Biochemist: The target is DNA polymerase mu, with this sequence: GTPPSTRFPGVAIYLVEPRMGRSRRAFLTGLARSKGFRVLDACSSEATHVVMEETSAEEAVSWQERRMAAAPPGCTPPALLDISWLTESLGAGQPVPVECRHRLE

The starting nanobody, numbered sequentially along its chain, is: QVQLQESGGGLVQAGGSLRLSCAASGSTSGIDLMGWYRQAPGKEREFVAGILRVGLANYADSVKGRFTISRDNDTVYLQMNSLKPEDTAVYYCAAVERRTSYYAEDPEYWGQGTQVTVSS

The two are predicted to dock like this:
């Protein structure tokens, strides 16, 4: 669902399980929402930033290929990002620019 | 195996302060998230505060502005100021493995708990 007070248009975050685990994912979700980020409860076409932890480029690409195989043609795929993009953005209190070091692909 | 050892609980008057400590020992390299939960008699255990190795912290609404969590390597601290009788509970240190099972709903490691009692 859409949180009532999000601050960053164009940023919709999805945190991928299972490497993150439920307790850790809940903590990061709560912290991100407290800073005004929009965090999705489920993976959907609204996602712009898909965040994974301890995930190889190969694993990330395979995940995205499975998701995009079910997507409507012409859908823009989200950025596939390491957890570092999220922790840096939380430290800054706003989304940081996506850099090569954040990208899993 | 990770062991968590809490200290610092006790009896204090309303408006007072306490500082809890929790030292983690053992195979701690996989622990990123550490924090505190509390359980009052007859109530469910509830989240109080948590902190990542990088220093990012979050708090339950009921303690924001009064409690501060901090961390030095594998030791976490909870500074509790402006204590109220409703803060009376057993406080548990908890730690979360980075590579937990998908089905793990709770932190993997818990301390034995330390009693905090706030009298009016």
């Amino acid at each position: 669902g859409t949180p009532p007070s999000t601050r960053f248009p164009g940023v919709a975050i999805y945190l991928v399980e299972p490497r993150m685990g439920r307790s850790r994912r809940a903590f990061l979700t709560g912290l991100a929402r407290s800073k005004g980020f929009r965090v999705l409860d489920a993976c959907s076409s609204e996602a712009t930033h898909v965040v994974m932890e301890e995930t190889s480029a190969e694993e990330a690409v395979s995940w995205q290929e499975r998701r995009m195989a079910a997507a409507p043609p012409g859908c823009t795929p989200p950025a596939l990002l390491d957890i570092s993009w999220l922790t840096e953005s939380l430290g800054a209190g706003q989304p940081v620019p996506v850099e090569c070091r954040h990208r899993l692909e | 195996q990770v062991q968590l050892q809490e200290s610092g609980g006790g009896l204090v008057q309303a408006g007072g302060s306490l500082r809890l400590s929790c030292a983690a020992s053992g195979s701690t390299s996989g622990i990123d998230l550490m924090g505190w939960y509390r359980q009052a008699p007859g109530k469910e255990r509830e989240f109080v505060a948590g902190i990542l190795r990088v220093g990012l912290a979050n708090y339950a609404d009921s303690v924001k502005g009064r409690f501060t969590i901090s961390r030095d390597n594998d030791t976490v601290y909870l500074q509790m100021n402006s204590l109220k009788p409703e803060d009376t509970a057993v406080y548990y240190c908890a730690a979360v493995e980075r590579r937990t099972s998908y089905y793990a709903e709770d932190p993997e490691y818990w301390g034995q708990g330390t009693q905090v009692t706030v009298s009016s």

Structural biologist: Every structure and binding effect here is a computed prediction, presumably a reasonable guess, and none is measured.

Biochemist: The binder's G30, in CDR1, has no steady contact with the target. Is G30R predicted to be neutral for binding?

Structural biologist: No, beneficial, and it becomes the baseline. R30 forms a salt bridge with the target's E54, while the binder's R99 gives up its own and hydrogen-bonds to the target's P18 backbone. A long, positive side chain probably suits this acidic spot.

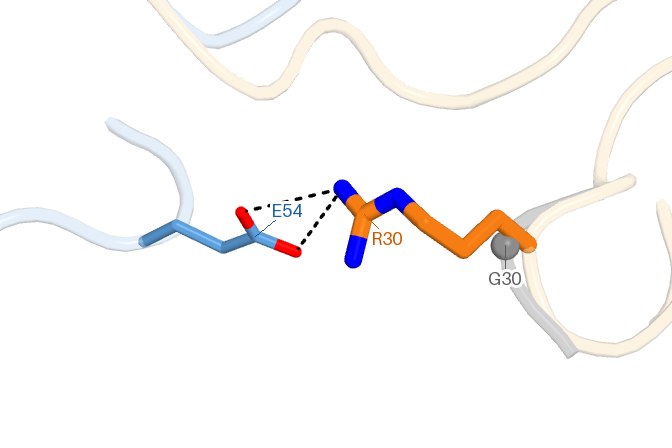
G30R beside the target's E54, with the old side chain gray, the new one orange and target residues blue. Throughout, dashed lines are the polar contacts of just the one model drawn; only those that persist from model to model count as bonds in the text.

Biochemist: In the binder, D32 forms a salt bridge with the target's R24, L33 rests against R24 and F27, L52 against F27, and E108 hydrogen-bonds to S23. Is D32E+L33S+L52I+E108S likely to strengthen binding?

Structural biologist: No, it probably weakens it greatly. No reliable pose emerges. Several contacts are disturbed at once, so no single edit can be blamed.

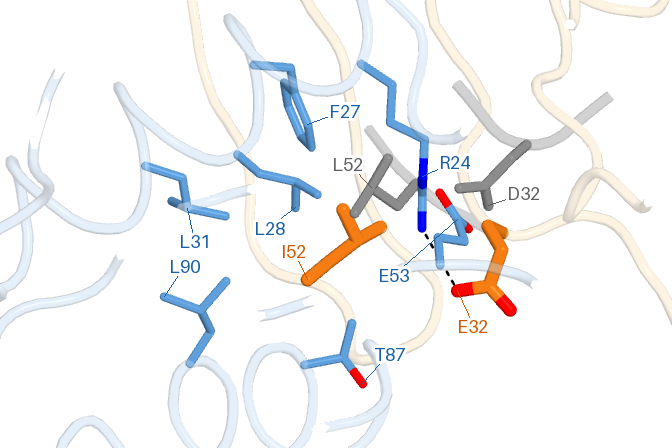
D32E and L52I among target residues including R24, F27 and E53.

Biochemist: D106, in the binder's CDR3, lies against the target's G21 and hydrogen-bonds to the backbone of R22 and S23. Sort D106H by its prediction: stronger binder, weaker binder or no change?

Structural biologist: Weaker binder. H106 only grazes S23, and the binder's E108 loses its hydrogen bond there too. A small carboxylate probably accepts bonds from backbone NH groups in a way the bulkier ring cannot.

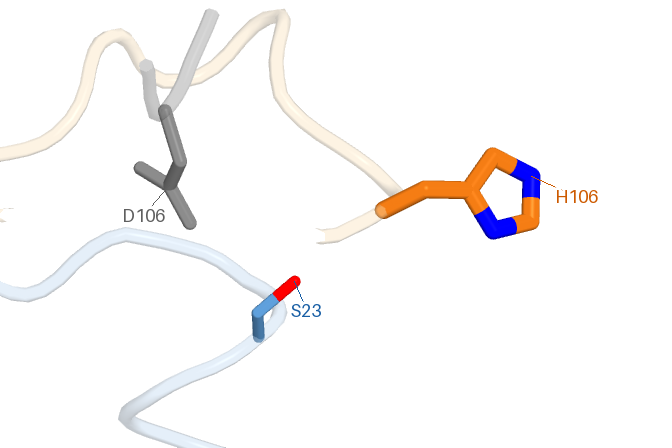
D106H near the target's S23, with the old binder laid onto the new pose.

Biochemist: The binder's D32 pairs with the target's R24, and L52, in CDR2, touches F27. Classify the predicted effect of D32E+L52P on affinity: enhancing, neutral or detrimental?

Structural biologist: Strongly detrimental, and the model cannot place the binder with confidence. Glutamate keeps the charge but reaches farther, and proline may distort CDR2. Either could be responsible.

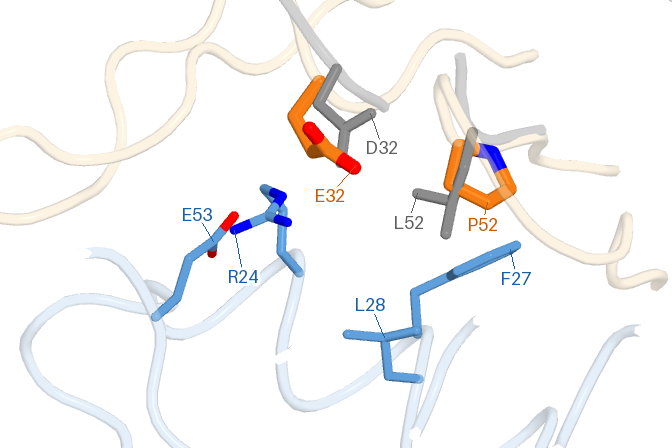
D32E and L52P near the target's R24 and F27, with the variant laid onto the earlier pose.

Biochemist: Take a single edit at that aspartate, the partner of the target's R24. Is D32Y expected to be neutral?

Structural biologist: No, it's heavily detrimental, again without a trustworthy pose. Tyrosine removes the negative charge and adds a large ring, so lost pairing and crowding are both plausible causes.

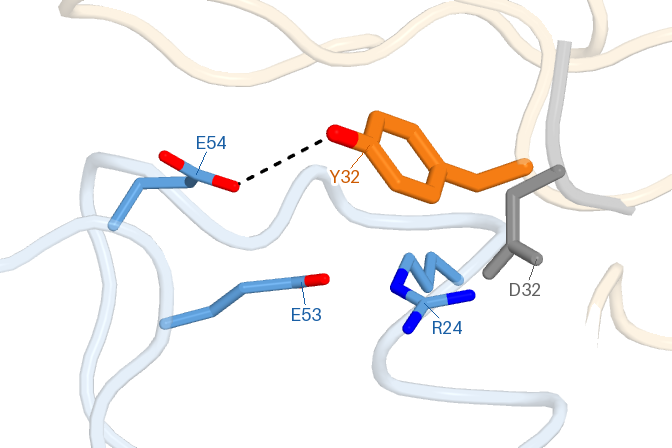
D32Y with the target's R24, E53 and E54.

Biochemist: The binder's R98, in CDR3, forms salt bridges with the target's E53 and E54 while lying against the like-charged R24. Its E108 hydrogen-bonds to the target's S23. Is R98F+E108Y likely to strengthen binding?

Structural biologist: No, it probably weakens it. F98 sits against the target's M20, R24 and E54, and Y108 retains a bond to S23, but the binder's L33, F47 and V96 lose contacts. The ring may be a poor substitute for the salt bridges, though the edits aren't separated.

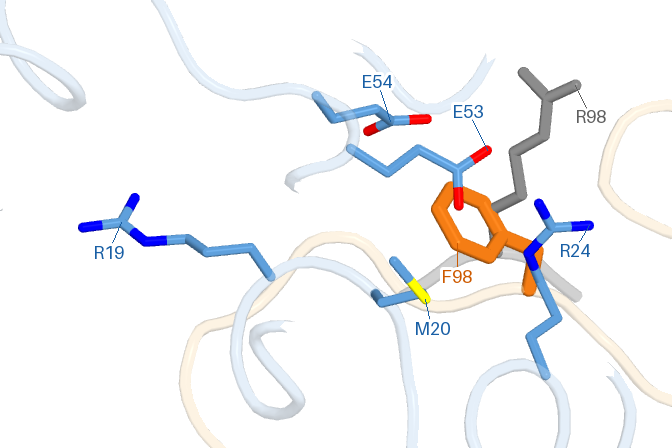
R98F amid the target's R19, M20, R24, E53 and E54.

Biochemist: D32S puts a small polar residue where the binder's aspartate pairs with the target's R24. Is the predicted bin stronger, weaker or unchanged?

Structural biologist: Much weaker. S32 still touches R24 and makes a hydrogen bond involving backbone, but the salt bridge is gone, and the binder's L33 and R98 lose touch with R24. Serine is small, so crowding is an unlikely explanation.

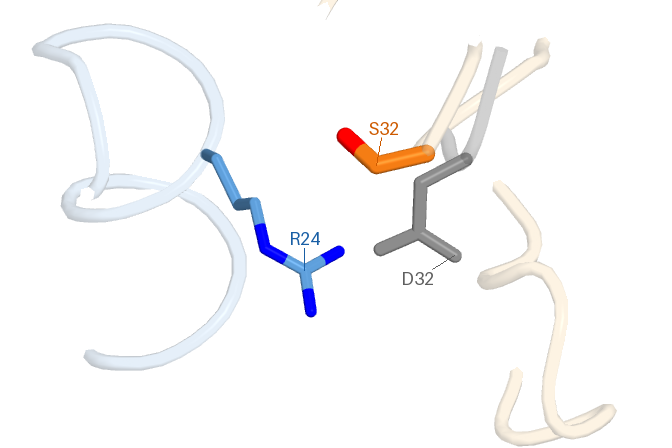
D32S next to the target's R24.

Biochemist: R98E reverses the binder's charge between the target's R24 and its acidic E53 and E54. Would you class the modelled effect as enhancing, neutral or detrimental?

Structural biologist: Severely detrimental. E98 faces a like charge in E54 and gains no salt bridge with R24. The binder's R99 pairs with E54 again, evidently without compensating. This position appears to answer mainly to the target's glutamates.

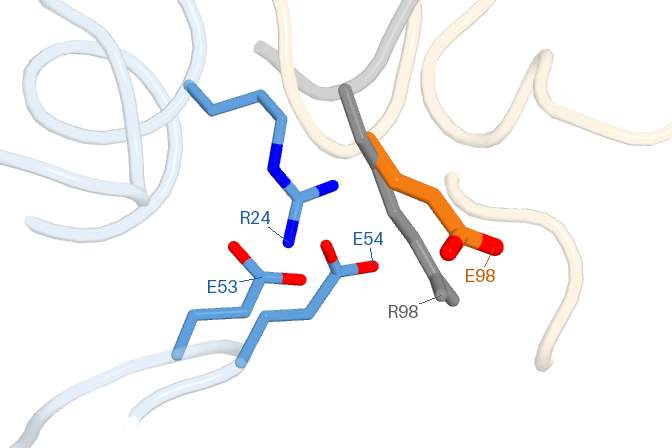
R98E with the target's R24, E53 and E54.

Biochemist: The binder's D32 holds the target's R24, and D106 holds the backbone of R22 and S23. Is D32F+D106N a neutral change in the prediction?

Structural biologist: No, it's very detrimental, and no dependable pose is found. Both carboxylates disappear. Since other replacements of D32 do comparable harm alone, this says little about asparagine at 106.

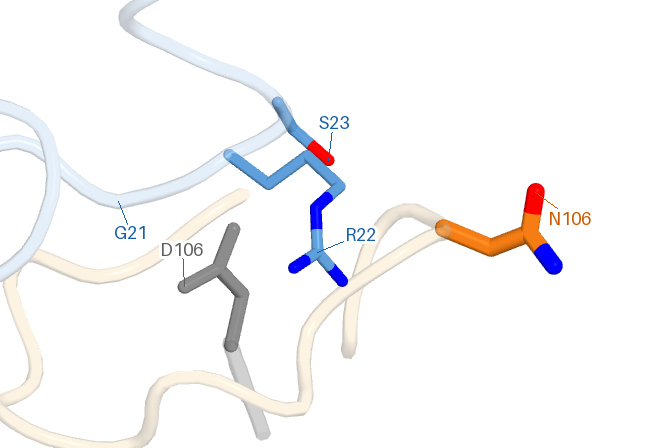
D106N near the target's G21, R22 and S23, with the variant laid onto the earlier pose.

Biochemist: D32N nearly preserves the shape of the binder's side chain that pairs with the target's R24. Is it likely to strengthen binding?

Structural biologist: No, it probably weakens it a great deal. N32 still lies against R24 and hydrogen-bonds to it, but makes no salt bridge. With size held almost constant, this is the clearest sign that the charge itself matters.

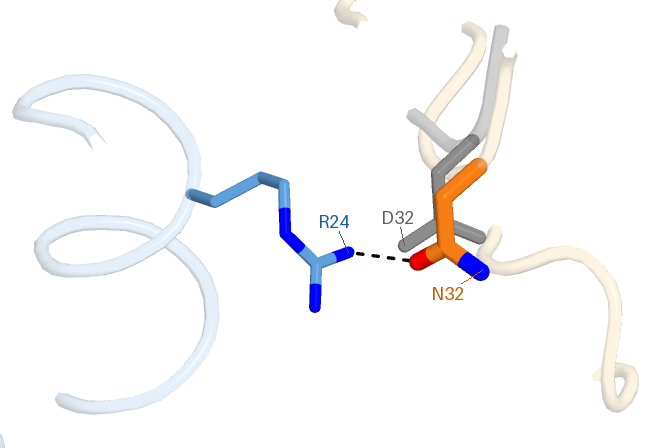
D32N beside the target's R24.

Biochemist: The binder's L56, in CDR2, nestles against the target's L31, T87 and L90, and D32 pairs with R24. Where does the model put D32G+L56F: stronger, weaker or no change?

Structural biologist: Far weaker, with no credible placement of the binder. Glycine cannot form the salt bridge, which could explain the whole loss. Whether phenylalanine fits at 56 remains open.

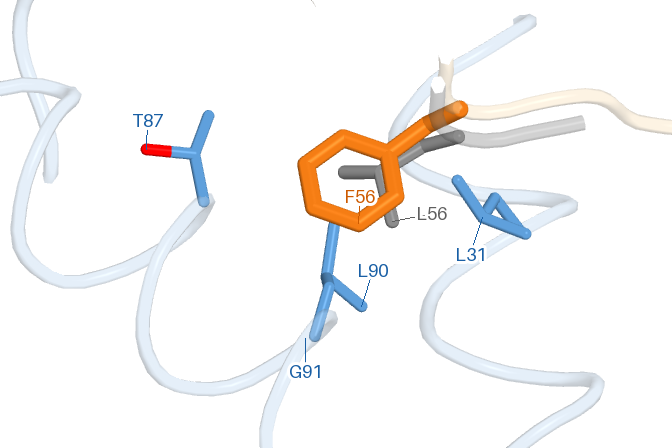
L56F with the target's L31, T87, L90 and G91.

Biochemist: D106Q offers a longer, neutral side chain where the binder's aspartate bonds to the target's R22 and S23 backbone. Is its predicted effect enhancing, neutral or detrimental?

Structural biologist: Detrimental. Q106 has only a backbone hydrogen bond with S23, and the binder's R99 and E108 lose their bonds to the target's P18 and S23. As with histidine, the likely problem is losing a short, charged acceptor that steadies CDR3.

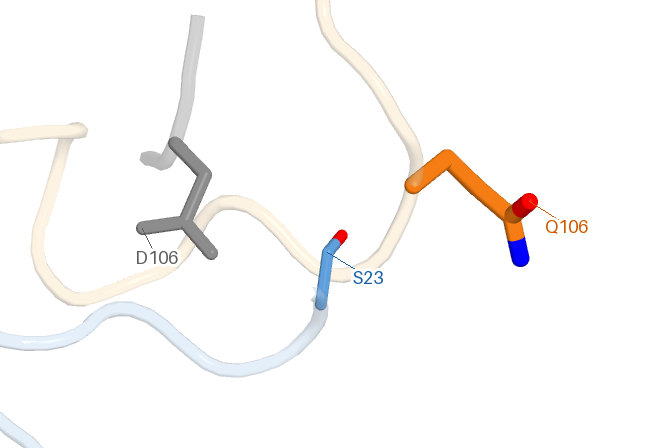
D106Q near the target's S23, with the old binder laid onto the new pose.

Biochemist: The binder's D32 meets the target's R24, L52 meets F27, R98 pairs with E53 and E54, and D106 grips the R22 and S23 backbone. Is D32G+L52F+R98W+D106Y expected to be neutral?

Structural biologist: No, it's deeply detrimental, and the pose is too uncertain to read. Charged anchors give way to glycine and bulky rings, which probably undoes the electrostatic match, but the individual effects can't be untangled.

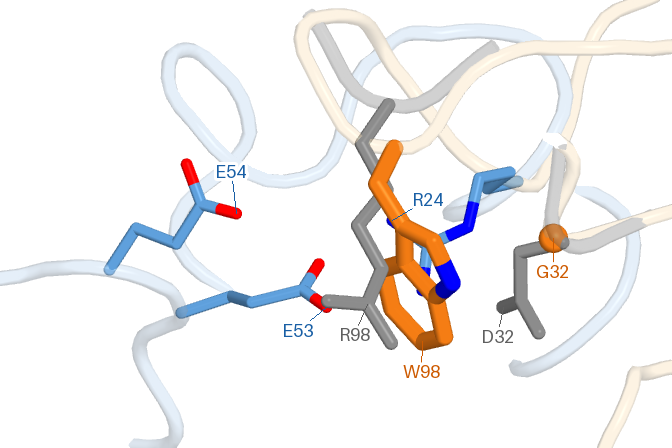
R98W and D32G near the target's R24, E53 and E54, with the variant laid onto the earlier pose.

Biochemist: Next to the binder's R98, with its salt bridges to the target's E53 and E54, R99 touches G21 and hydrogen-bonds to the P18 backbone. Is R98K+R99P likely to strengthen binding?

Structural biologist: Yes, likely, and both edits join G30R in the baseline. K98 keeps the salt bridges and the contact with the target's R24, while P99 lies along the loop formed by R19, M20 and G21. Proline may stiffen CDR3 and spares it a positive charge near R19, though neither edit can be credited alone.

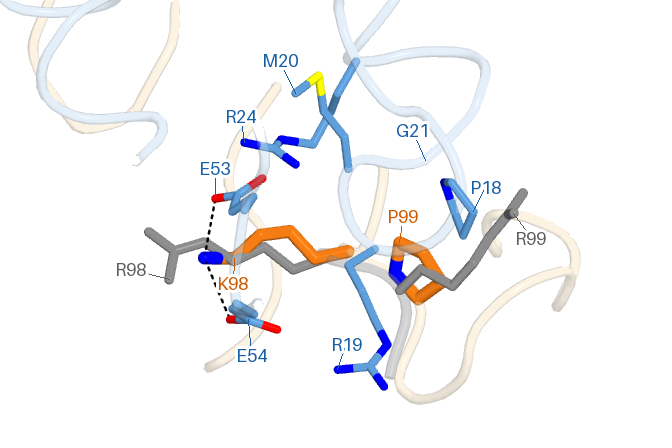
R98K and R99P with the target's P18 to G21, R24, E53 and E54.

Biochemist: The binder's L56 rests on the target's L31, T87 and L90. Sort L56I for me: is it predicted to bind more strongly, more weakly or the same?

Structural biologist: More weakly. I56 touches the same residues, so the contacts don't explain the drop. Branching closer to the backbone may fit this largely hydrophobic patch less well.

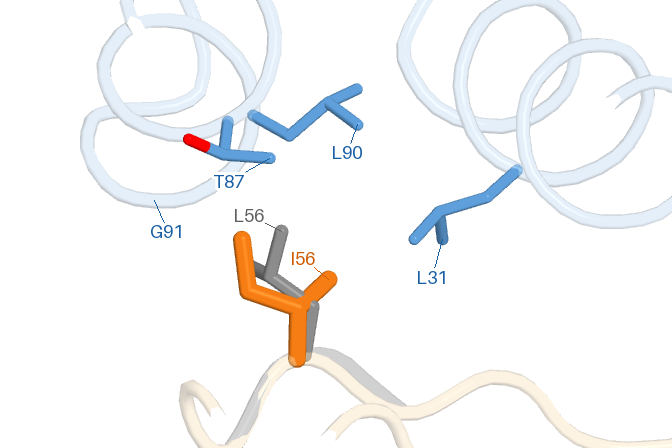
L56I against the target's L31, T87, L90 and G91.

Biochemist: Y102, in the binder's CDR3, leans on the target's P18. How do you classify the computed effect of Y102E: enhancing, neutral or detrimental?

Structural biologist: About neutral, so the baseline keeps tyrosine. E102 also touches P18, which suggests that an aromatic ring isn't essential here.

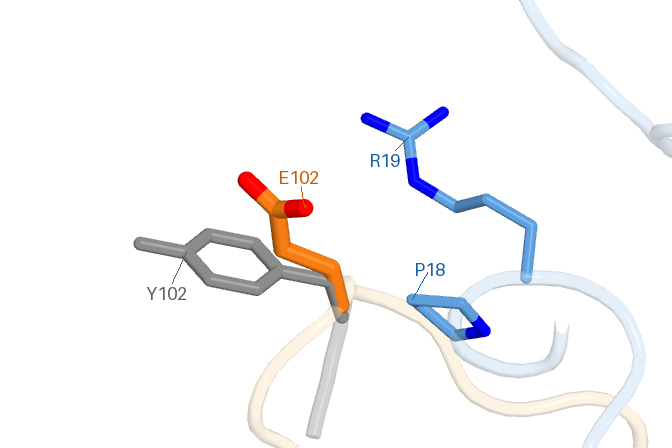
Y102E near the target's P18 and R19.

Biochemist: In the binder's CDR3, Y102 touches the target's P18, E108 hydrogen-bonds to S23, and A104 and P107 have no steady contacts. Is Y102E+A104S+P107I+E108I predicted to be neutral?

Structural biologist: No, it's beneficial, and all four edits are kept. S104 and I107 make no steady contacts, I108 only brushes the target's S23, and E102 sits near the like-charged E59. The binder's D106, however, gains packing and another hydrogen bond with S23, so the loop may settle better around it. Y102E alone changes little, which points to the other edits or the combination.

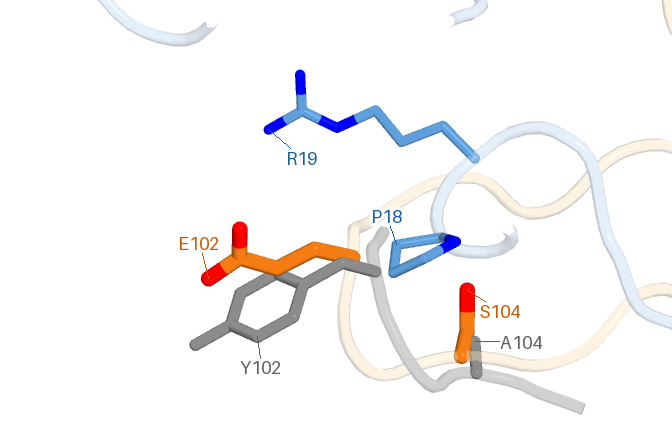
Y102E and A104S near the target's P18 and R19.

Biochemist: Which design comes out best overall?

Structural biologist: The one carrying G30R+R98K+R99P+Y102E+A104S+P107I+E108I. It is predicted to bind far better than the start, with a confidently modelled interface. Its sequence is: QVQLQESGGGLVQAGGSLRLSCAASGSTSRIDLMGWYRQAPGKEREFVAGILRVGLANYADSVKGRFTISRDNDTVYLQMNSLKPEDTAVYYCAAVEKPTSEYSEDIIYWGQGTQVTVSS

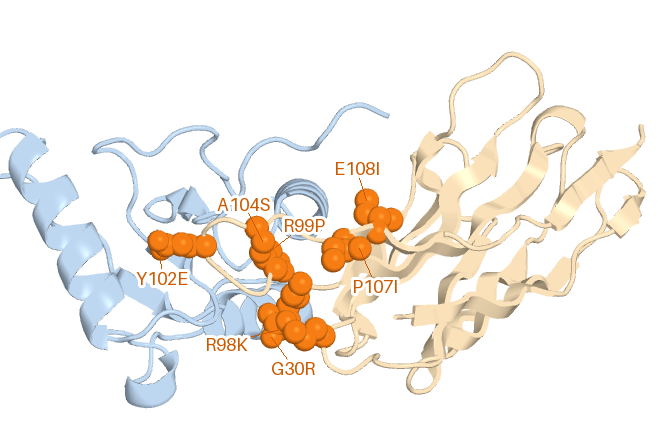
The whole final complex, with the target pale blue, the binder pale orange and side chains that differ from the start as orange spheres.

Biochemist: What does this target want from a binder?

Structural biologist: The predictions favor matched charges above all: aspartate at binder position 32 for the target's R24, and positive side chains at 30 and 98 for its acidic patch of E53 and E54. They also favor aspartate at 106, against the target's R22 and S23 backbone, and leucine at 56, against L31, T87 and L90.

The binder's L33, F47, L52 and N58 cover the target's F27, and its E105 pairs with R22, though none of these is varied alone. Proline at 99 suits the target's R19 to G21 loop, at least alongside K98, and position 102 accepts tyrosine or glutamate.

The predictions argue against removing the charge at 32, making 98 acidic, or putting histidine or glutamine at 106. Even close chemical relatives are no safe substitute, since both D32N and L56I lower the predicted affinity.